Interviewer: The target is a DUF2591 domain-containing protein from Burkholderiaceae. The site is a stretch of its beta strands and their connecting loops, and the binder is a helical minibinder of 79 residues.

Target sequence: MKVRELICDPLDVWVCRAELEEFNGRRMGHDVIASIKAKLGVDLPYWPSRDWAIGGRIIDRERIAVYWDVDEWVALWRAESSASGTLHARGPIMAGPTALIAAMRCYVASKFGDEVPA

Starting binder: IEEYFTRLRKALRSDPEAHNAFMDLENVYYKAKAPEDKALTFFVIKELEKAFNEGRVKEFFAKYGGTIERLVEKVLINN

A model of the two together, with the target as the first chain:
Amino acid sequence: MKVRELICDPLDVWVCRAELEEFNGRRMGHDVIASIKAKLGVDLPYWPSRDWAIGGRIIDRERIAVYWDVDEWVALWRAESSASGTLHARGPIMAGPTALIAAMRCYVASKFGDEVPA
Amino acid sequence: IEEYFTRLRKALRSDPEAHNAFMDLENVYYKAKAPEDKALTFFVIKELEKAFNEGRVKEFFAKYGGTIERLVEKVLINN
Repeated sequence: MKVRELICDPLDVWVCRAELEEFNGRRMGHDVIASIKAKLGVDLPYWPSRDWAIGGRIIDRERIAVYWDVDEWVALWRAESSASGTLHARGPIMAGPTALIAAMRCYVASKFGDEVPA
Repeated sequence: IEEYFTRLRKALRSDPEAHNAFMDLENVYYKAKAPEDKALTFFVIKELEKAFNEGRVKEFFAKYGGTIERLVEKVLINN
């Protein structure tokens, strides 16, 4: 399954898996969503690609830049201005219909590359 | 030309280094005042597209990396 095509629940599940990899350093768990909820101490739906309160923290922490490029949102992982003032990505570049979707695809790709298991 | 640049920019997203180079070259293209600099920049953009489509982007950078640096310095940094 291509990360650039992830959306809705599949995208949010893979963001959960990326978060477990980032914080615990452990291998893929079976109850990814439950583990994230327990670690976060919340009784709310975990929808990082649809909830700015969740996804925005990832954007801030990972320094993901998002911008509108003609007809879609683009996310640049660990973006930096070059000496010329041009914005350069230091990792994956993803697009999406919303800034959150683009950013979460970008984060998933930063951990797992361009494709993930179905 | 804007439509071509948009299509190429979208295609290059799978190769962040190529995408970064294209962002520089696009900026050079629009800001260059000398016609020869615009023409050279457009030629280098076409070479990037060709290299990307052929899976030879590493060779592109070996050949044109210095040219890109000089164009960026001349047009974007030193005006």

How should we read the outcomes?

Designer: Every structure and binding effect here is predicted by computation, not measured. Each mutant is built on the best design so far, the working design, and compared with it.

Interviewer: What does H19F do, in the binder's second helix?

Designer: Predicted affinity increases. His19 rests against the target's Ile93, while Phe19 reaches both Ile93 and the target's Leu76. A larger, nonpolar ring probably suits this hydrophobic patch better. The binder's Ile77 also gains contact with target Ser84, and H19F joins the working design.

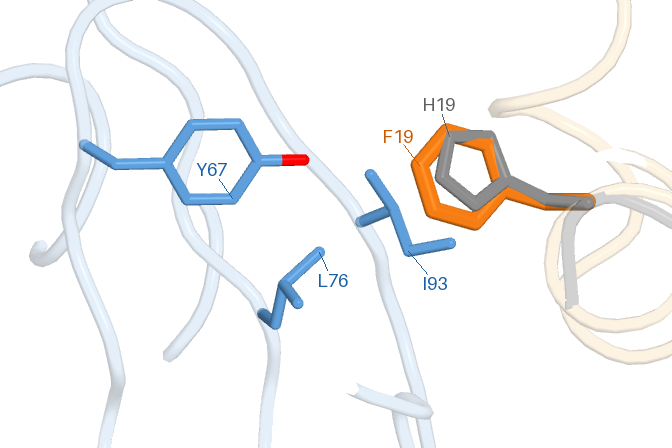
H19F near target Tyr67, Leu76 and Ile93, with the old side chain gray, the new one orange and target residues blue. Here and below, any dashes link polar atoms that lie close in one sampled model; a bond that most other predictions lack is treated as absent in the text.

Interviewer: And next door, N20R?

Designer: Predicted binding is much weaker. Asn20 lies against target His88 and hydrogen-bonds to the backbone of target Ala89. Arginine keeps only the His88 contact, and the binder's Pro16, Phe19 and Asp24 each lose an interaction. The short amide seems to fit where a long side chain disturbs its neighbors, so Asn20 stays.

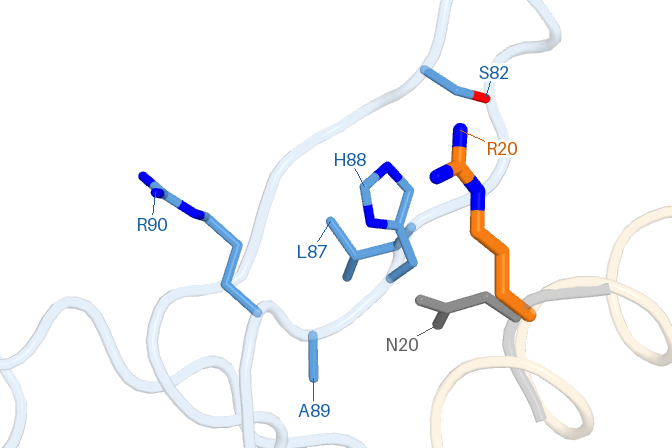
N20R with target Leu87, His88, Ala89 and Arg90.

Interviewer: What about K58E, in the fourth helix?

Designer: Predicted affinity is essentially unchanged. Neither lysine nor glutamate makes lasting contact with the target here, which may be why the charge reversal is tolerated. The working design keeps Lys58.

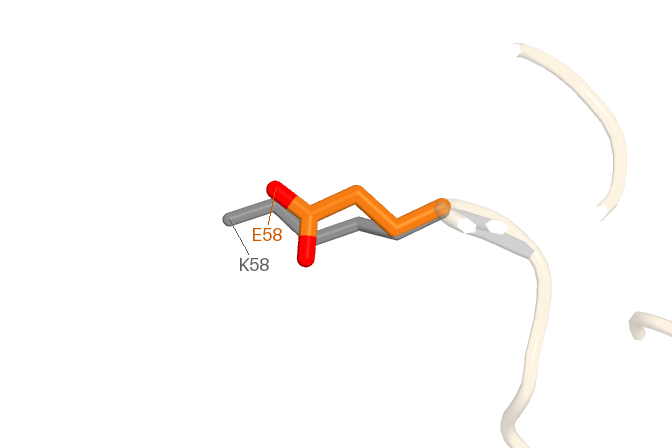
K58E, with no target residue close enough to draw.

Interviewer: How does R13E+N27E+I77N fare?

Designer: It is far less likely to bind, by the model, and is dropped. In the first helix, Arg13 forms salt bridges with target Asp69 and Glu72 and leans on Ile93. The binder's Asn27 hydrogen-bonds to target Thr86, and its Ile77 sits against target Ala83 and Ser84. The mutant cannot be placed reliably, so its contacts are unknown. Repulsion at position 13 is plausible, but this combination doesn't isolate it.

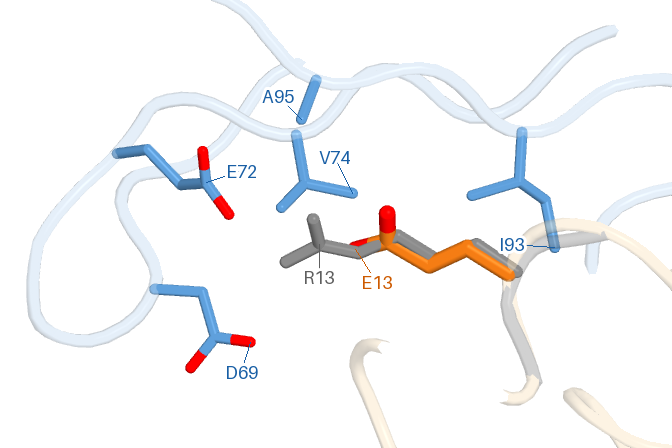
R13E laid onto the earlier design's pose, near target Asp69, Glu72 and Ile93.

Interviewer: And K10M+N20Y+D24I?

Designer: Predicted affinity decreases sharply, and no dependable bound arrangement emerges. In the working design, Lys10 pairs with target Asp71 and Glu72, Asn20 bonds to the target backbone, and Asp24 hydrogen-bonds to target Thr86 and His88. More hydrophobic side chains probably cannot replace these polar links. None is kept.

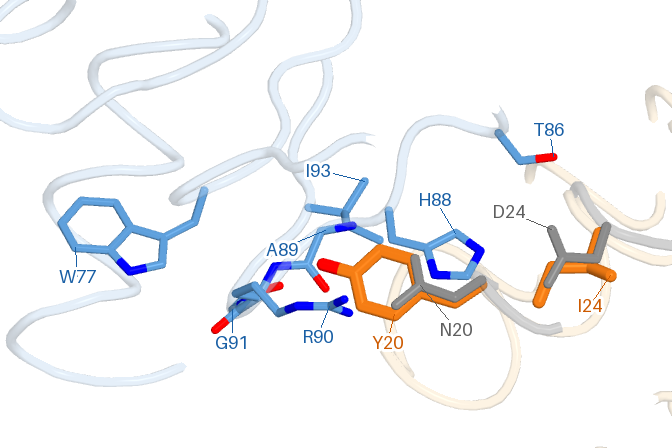
N20Y+D24I laid onto the earlier design's pose, near target Thr86, His88 and Ala89.

Interviewer: What happens with R13D+P16H+D24S?

Designer: Predicted binding is far weaker, so the working design stands. The mutant swaps Arg13 for an acid, replaces the Pro16 that nestles against target Gly91 and Ile93, and removes the carboxylate of Asp24. Any of these could hurt, and there is no trustworthy complex to show what contacts remain.

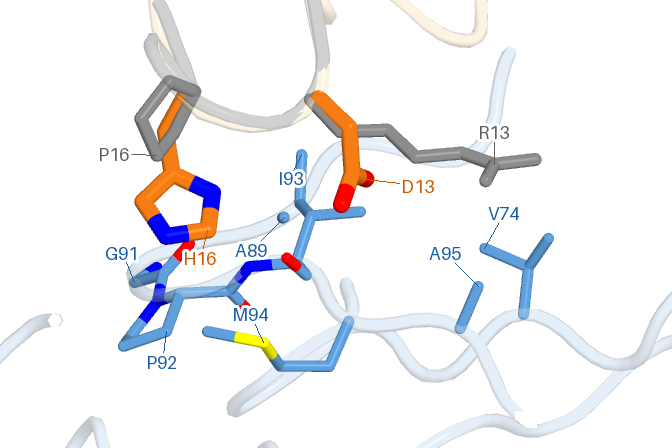
R13D+P16H laid onto the earlier design's pose, near target Val74, Gly91 and Ile93.

Interviewer: How about K10Y+F19R+L76A?

Designer: By the model, this mutant is much less likely to bind, and it is set aside. It gives up the charge of Lys10, puts a charge where Phe19 meets the hydrophobic patch, and trims the binder's Leu76, which touches target Ser84. Each is a plausible cost, but its position on the target is too uncertain to say more.

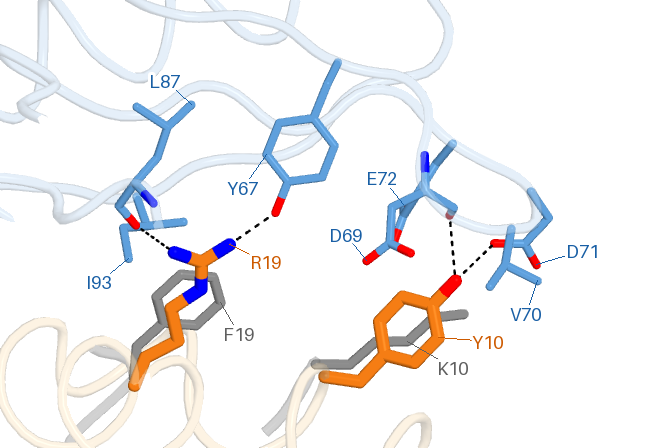
K10Y+F19R with target Tyr67, Asp71, Glu72 and Ile93.

Interviewer: What does R13G+V72Y+I77S do?

Designer: Predicted affinity decreases. Gly13 loses the arginine's salt bridges and only grazes target Arg4 and Ile93. In the fourth helix, Tyr72 lacks the valine's faint contact with target Ser84, and Ser77 no longer holds against Ala83 and Ser84. The binder's Lys10, Asn20 and Asp24 gain hydrogen bonds, but some contacts with target Thr86 disappear. The gains apparently don't cover the losses, and the mutant is not kept.

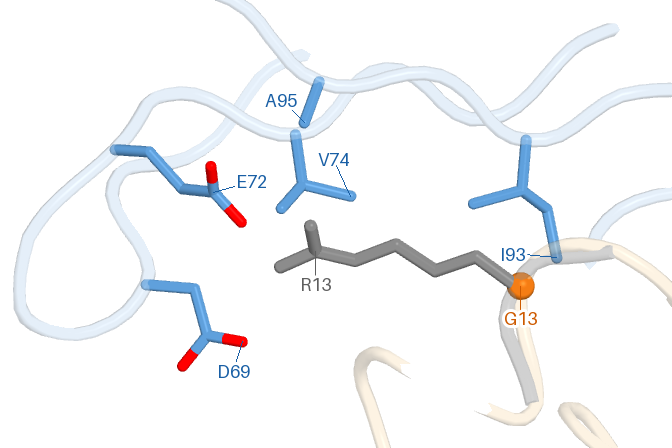
R13G with target Asp69, Glu72 and Ile93.

Interviewer: And D24E+R70E?

Designer: Predicted binding is stronger. Glu24 keeps the aspartate's hydrogen bonds to target Thr86 and His88, adds bonds to Ser82 and Ser84, and lies against His88 as well as Thr86. An extra methylene seems to let the same carboxylate reach more hydroxyl groups. Binder position 70, in the fourth helix, has no stable target contact either way, so Glu24 is the likelier cause, though it isn't tested alone. Both replacements enter the working design.

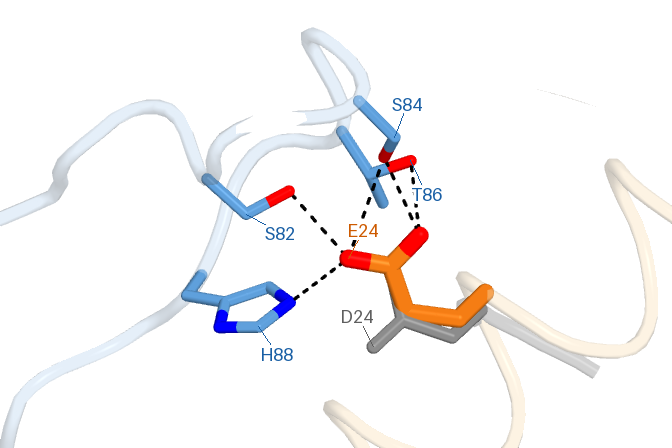
D24E with target Ser82, Ser84, Thr86 and His88.

Interviewer: What about R13E by itself?

Designer: Predicted affinity decreases steeply, leaving no credible binding geometry. Glutamate would face target Asp69 and Glu72, the arginine's salt-bridge partners, so attraction probably becomes repulsion. This replacement alone could account for the result of R13E+N27E+I77N. The milder loss in the Gly13 mutant suggests that reversing the charge costs more than removing it, although other positions differ too. Arg13 stays.

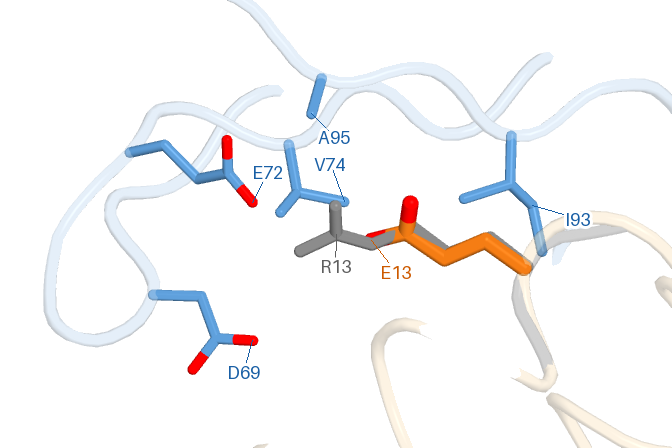
R13E laid onto the earlier design's pose, beside target Asp69, Glu72, Val74 and Ile93.

Interviewer: How does F19L+E24R+L76I turn out?

Designer: It is far less likely to bind, by the model, and is discarded. It removes the ring at binder position 19, puts a long, positive side chain where Glu24 accepts hydrogen bonds, and changes the branching of the binder's Leu76 beside target Ser84. The charge reversal looks the most drastic, but with no reliable complex and several replacements together, that is only a guess.

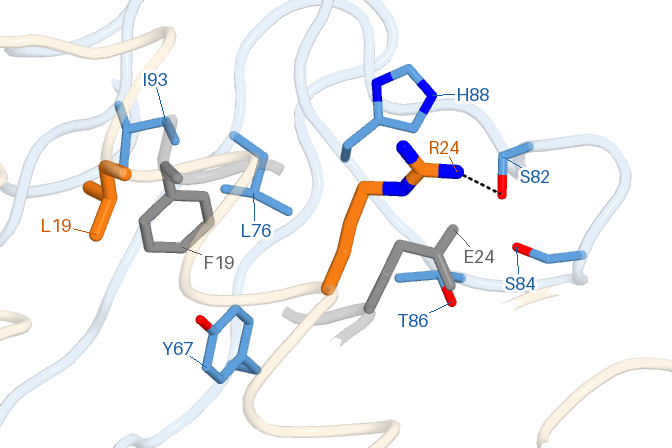
F19L+E24R with target Leu76, Ser82, Ser84, Thr86, His88 and Ile93.

Interviewer: And N20E?

Designer: Predicted binding is much weaker. Glutamate still touches target His88, but the hydrogen bond to the Ala89 backbone is gone, and the binder's Phe19 loses target Leu76. Arginine loses the same bond with the opposite charge, so the position probably depends on asparagine's length and hydrogen-bonding geometry. Asn20 remains.

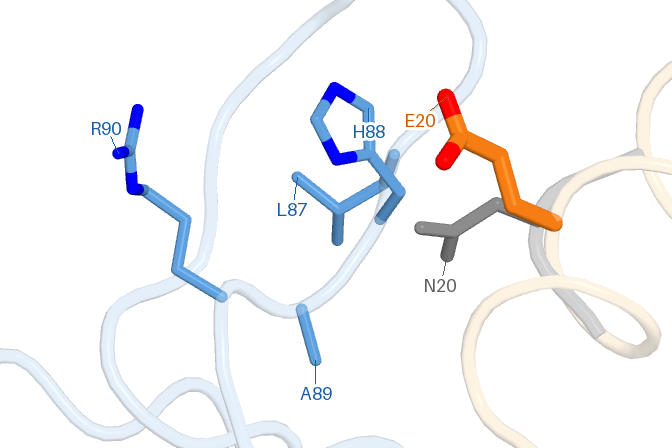
N20E with target Leu87, His88, Ala89 and Arg90.

Interviewer: What does F19V do?

Designer: It brings a large decrease in predicted affinity. Valine still meets target Ile93 but no longer reaches target Leu76, and the binder's Lys10 loses its salt bridge to target Glu72. Histidine also misses that leucine, so the patch seems to need a side chain that is both nonpolar and large enough to span it. Phe19 is retained.

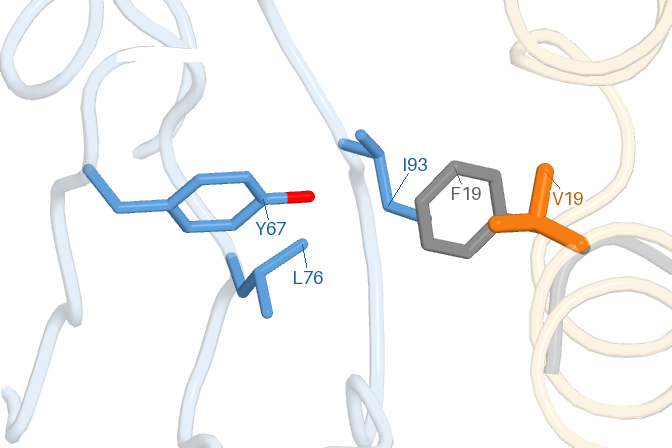
F19V with target Tyr67, Leu76 and Ile93.

Interviewer: What about R9A, in the first helix?

Designer: Predicted binding is weaker. Arg9 lies along target Asp69 and forms a salt bridge with it, whereas alanine makes no persistent contact. The binder's Phe19 also slips off target Leu76. Arg9 appears to help hold the binder against the acidic patch, and it stays.

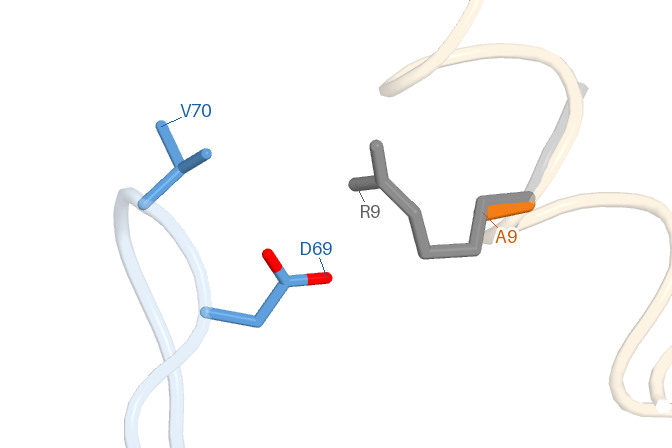
R9A with target Asp69 and Val70.

Interviewer: And E24T+I77L?

Designer: Predicted affinity decreases greatly. Thr24 still hydrogen-bonds to target Ser84, Thr86 and His88, but loses Ser82 and the glutamate's close packing. Leu77 merely brushes target Ala83, where isoleucine fits against both Ala83 and Ser84. The binder's Asn27 trades its hydrogen bond to target Thr86 for packing, and its Val72 settles against target Ser84. Shorter reach at 24 and altered shape at 77 may both contribute, and neither is carried forward.

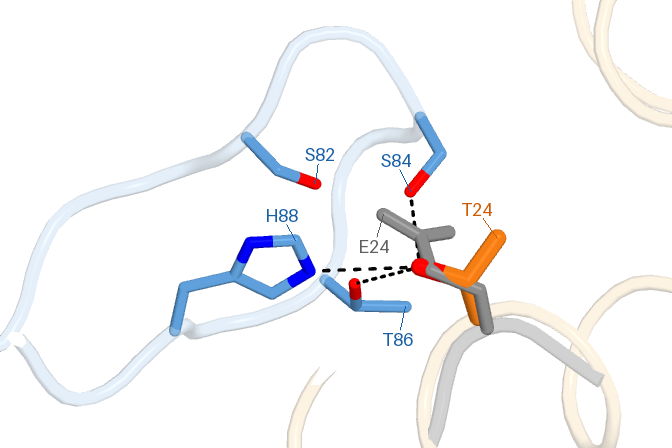
E24T with target Ser82, Ser84, Thr86 and His88.

Interviewer: How does I1D+D15N+V44I fare?

Designer: This mutant is more likely to bind, by the model, and becomes the working design. Binder positions 1 and 15 lie in loops and 44 is in the third helix. None has a sustained target contact before or after, so the contacts don't explain the gain, and no single replacement can be credited.

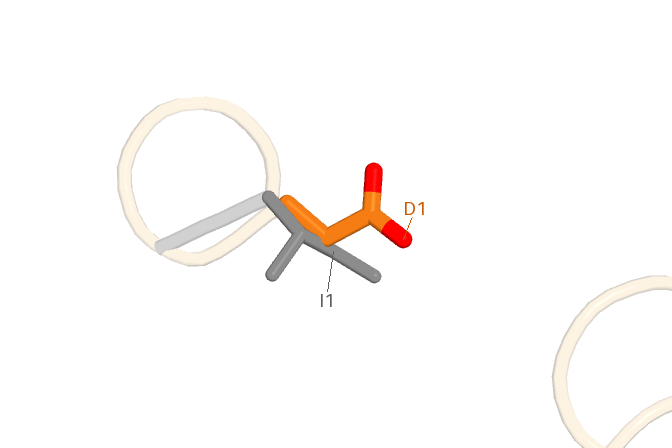
I1D, with no target residue close enough to draw.

Interviewer: Which design is best overall?

Designer: That one, which carries I1D+D15N+H19F+D24E+V44I+R70E. Its predicted binding is much stronger than that of the starting design, and its interface is modelled with confidence.

Final binder: DEEYFTRLRKALRSNPEAFNAFMELENVYYKAKAPEDKALTFFIIKELEKAFNEGRVKEFFAKYGGTIEELVEKVLINN

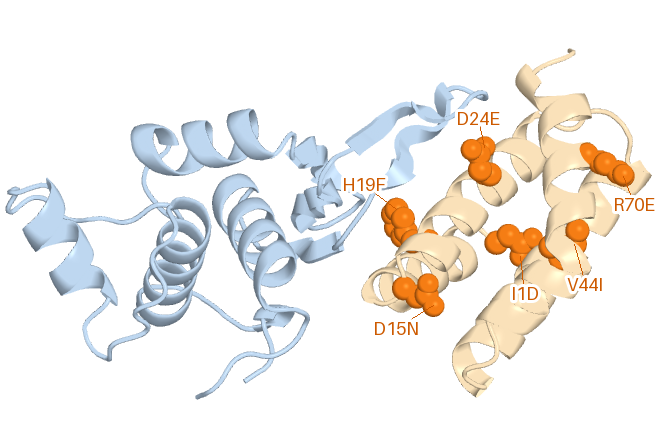
The whole final complex, with the target pale blue, the binder pale orange and side chains that differ from the start as orange spheres.

Interviewer: So what does this target want from a binder?

Designer: The predictions favor positive side chains on the first helix, where Arg9, Lys10 and Arg13 meet the target's acidic Asp69, Asp71 and Glu72. On the second helix, they favor a large nonpolar ring at 19 to span target Leu76 and Ile93, and asparagine at 20 to bond with the target's Ala89 backbone. Glutamate at 24 appears best suited to reach target Ser82, Ser84, Thr86 and His88. The binder's Pro16, Leu76 and Ile77 add nonpolar packing and its Asn27 adds hydrogen bonding, though these, like positions 10 and 24, change only in combinations.

The predictions argue against an acid at binder position 13, stripping the arginine from 9, shrinking 19 to a small side chain, or putting a long, charged one at 20. Where the interface already has suitable chemistry, they favor keeping it and extending its reach to neighboring target residues.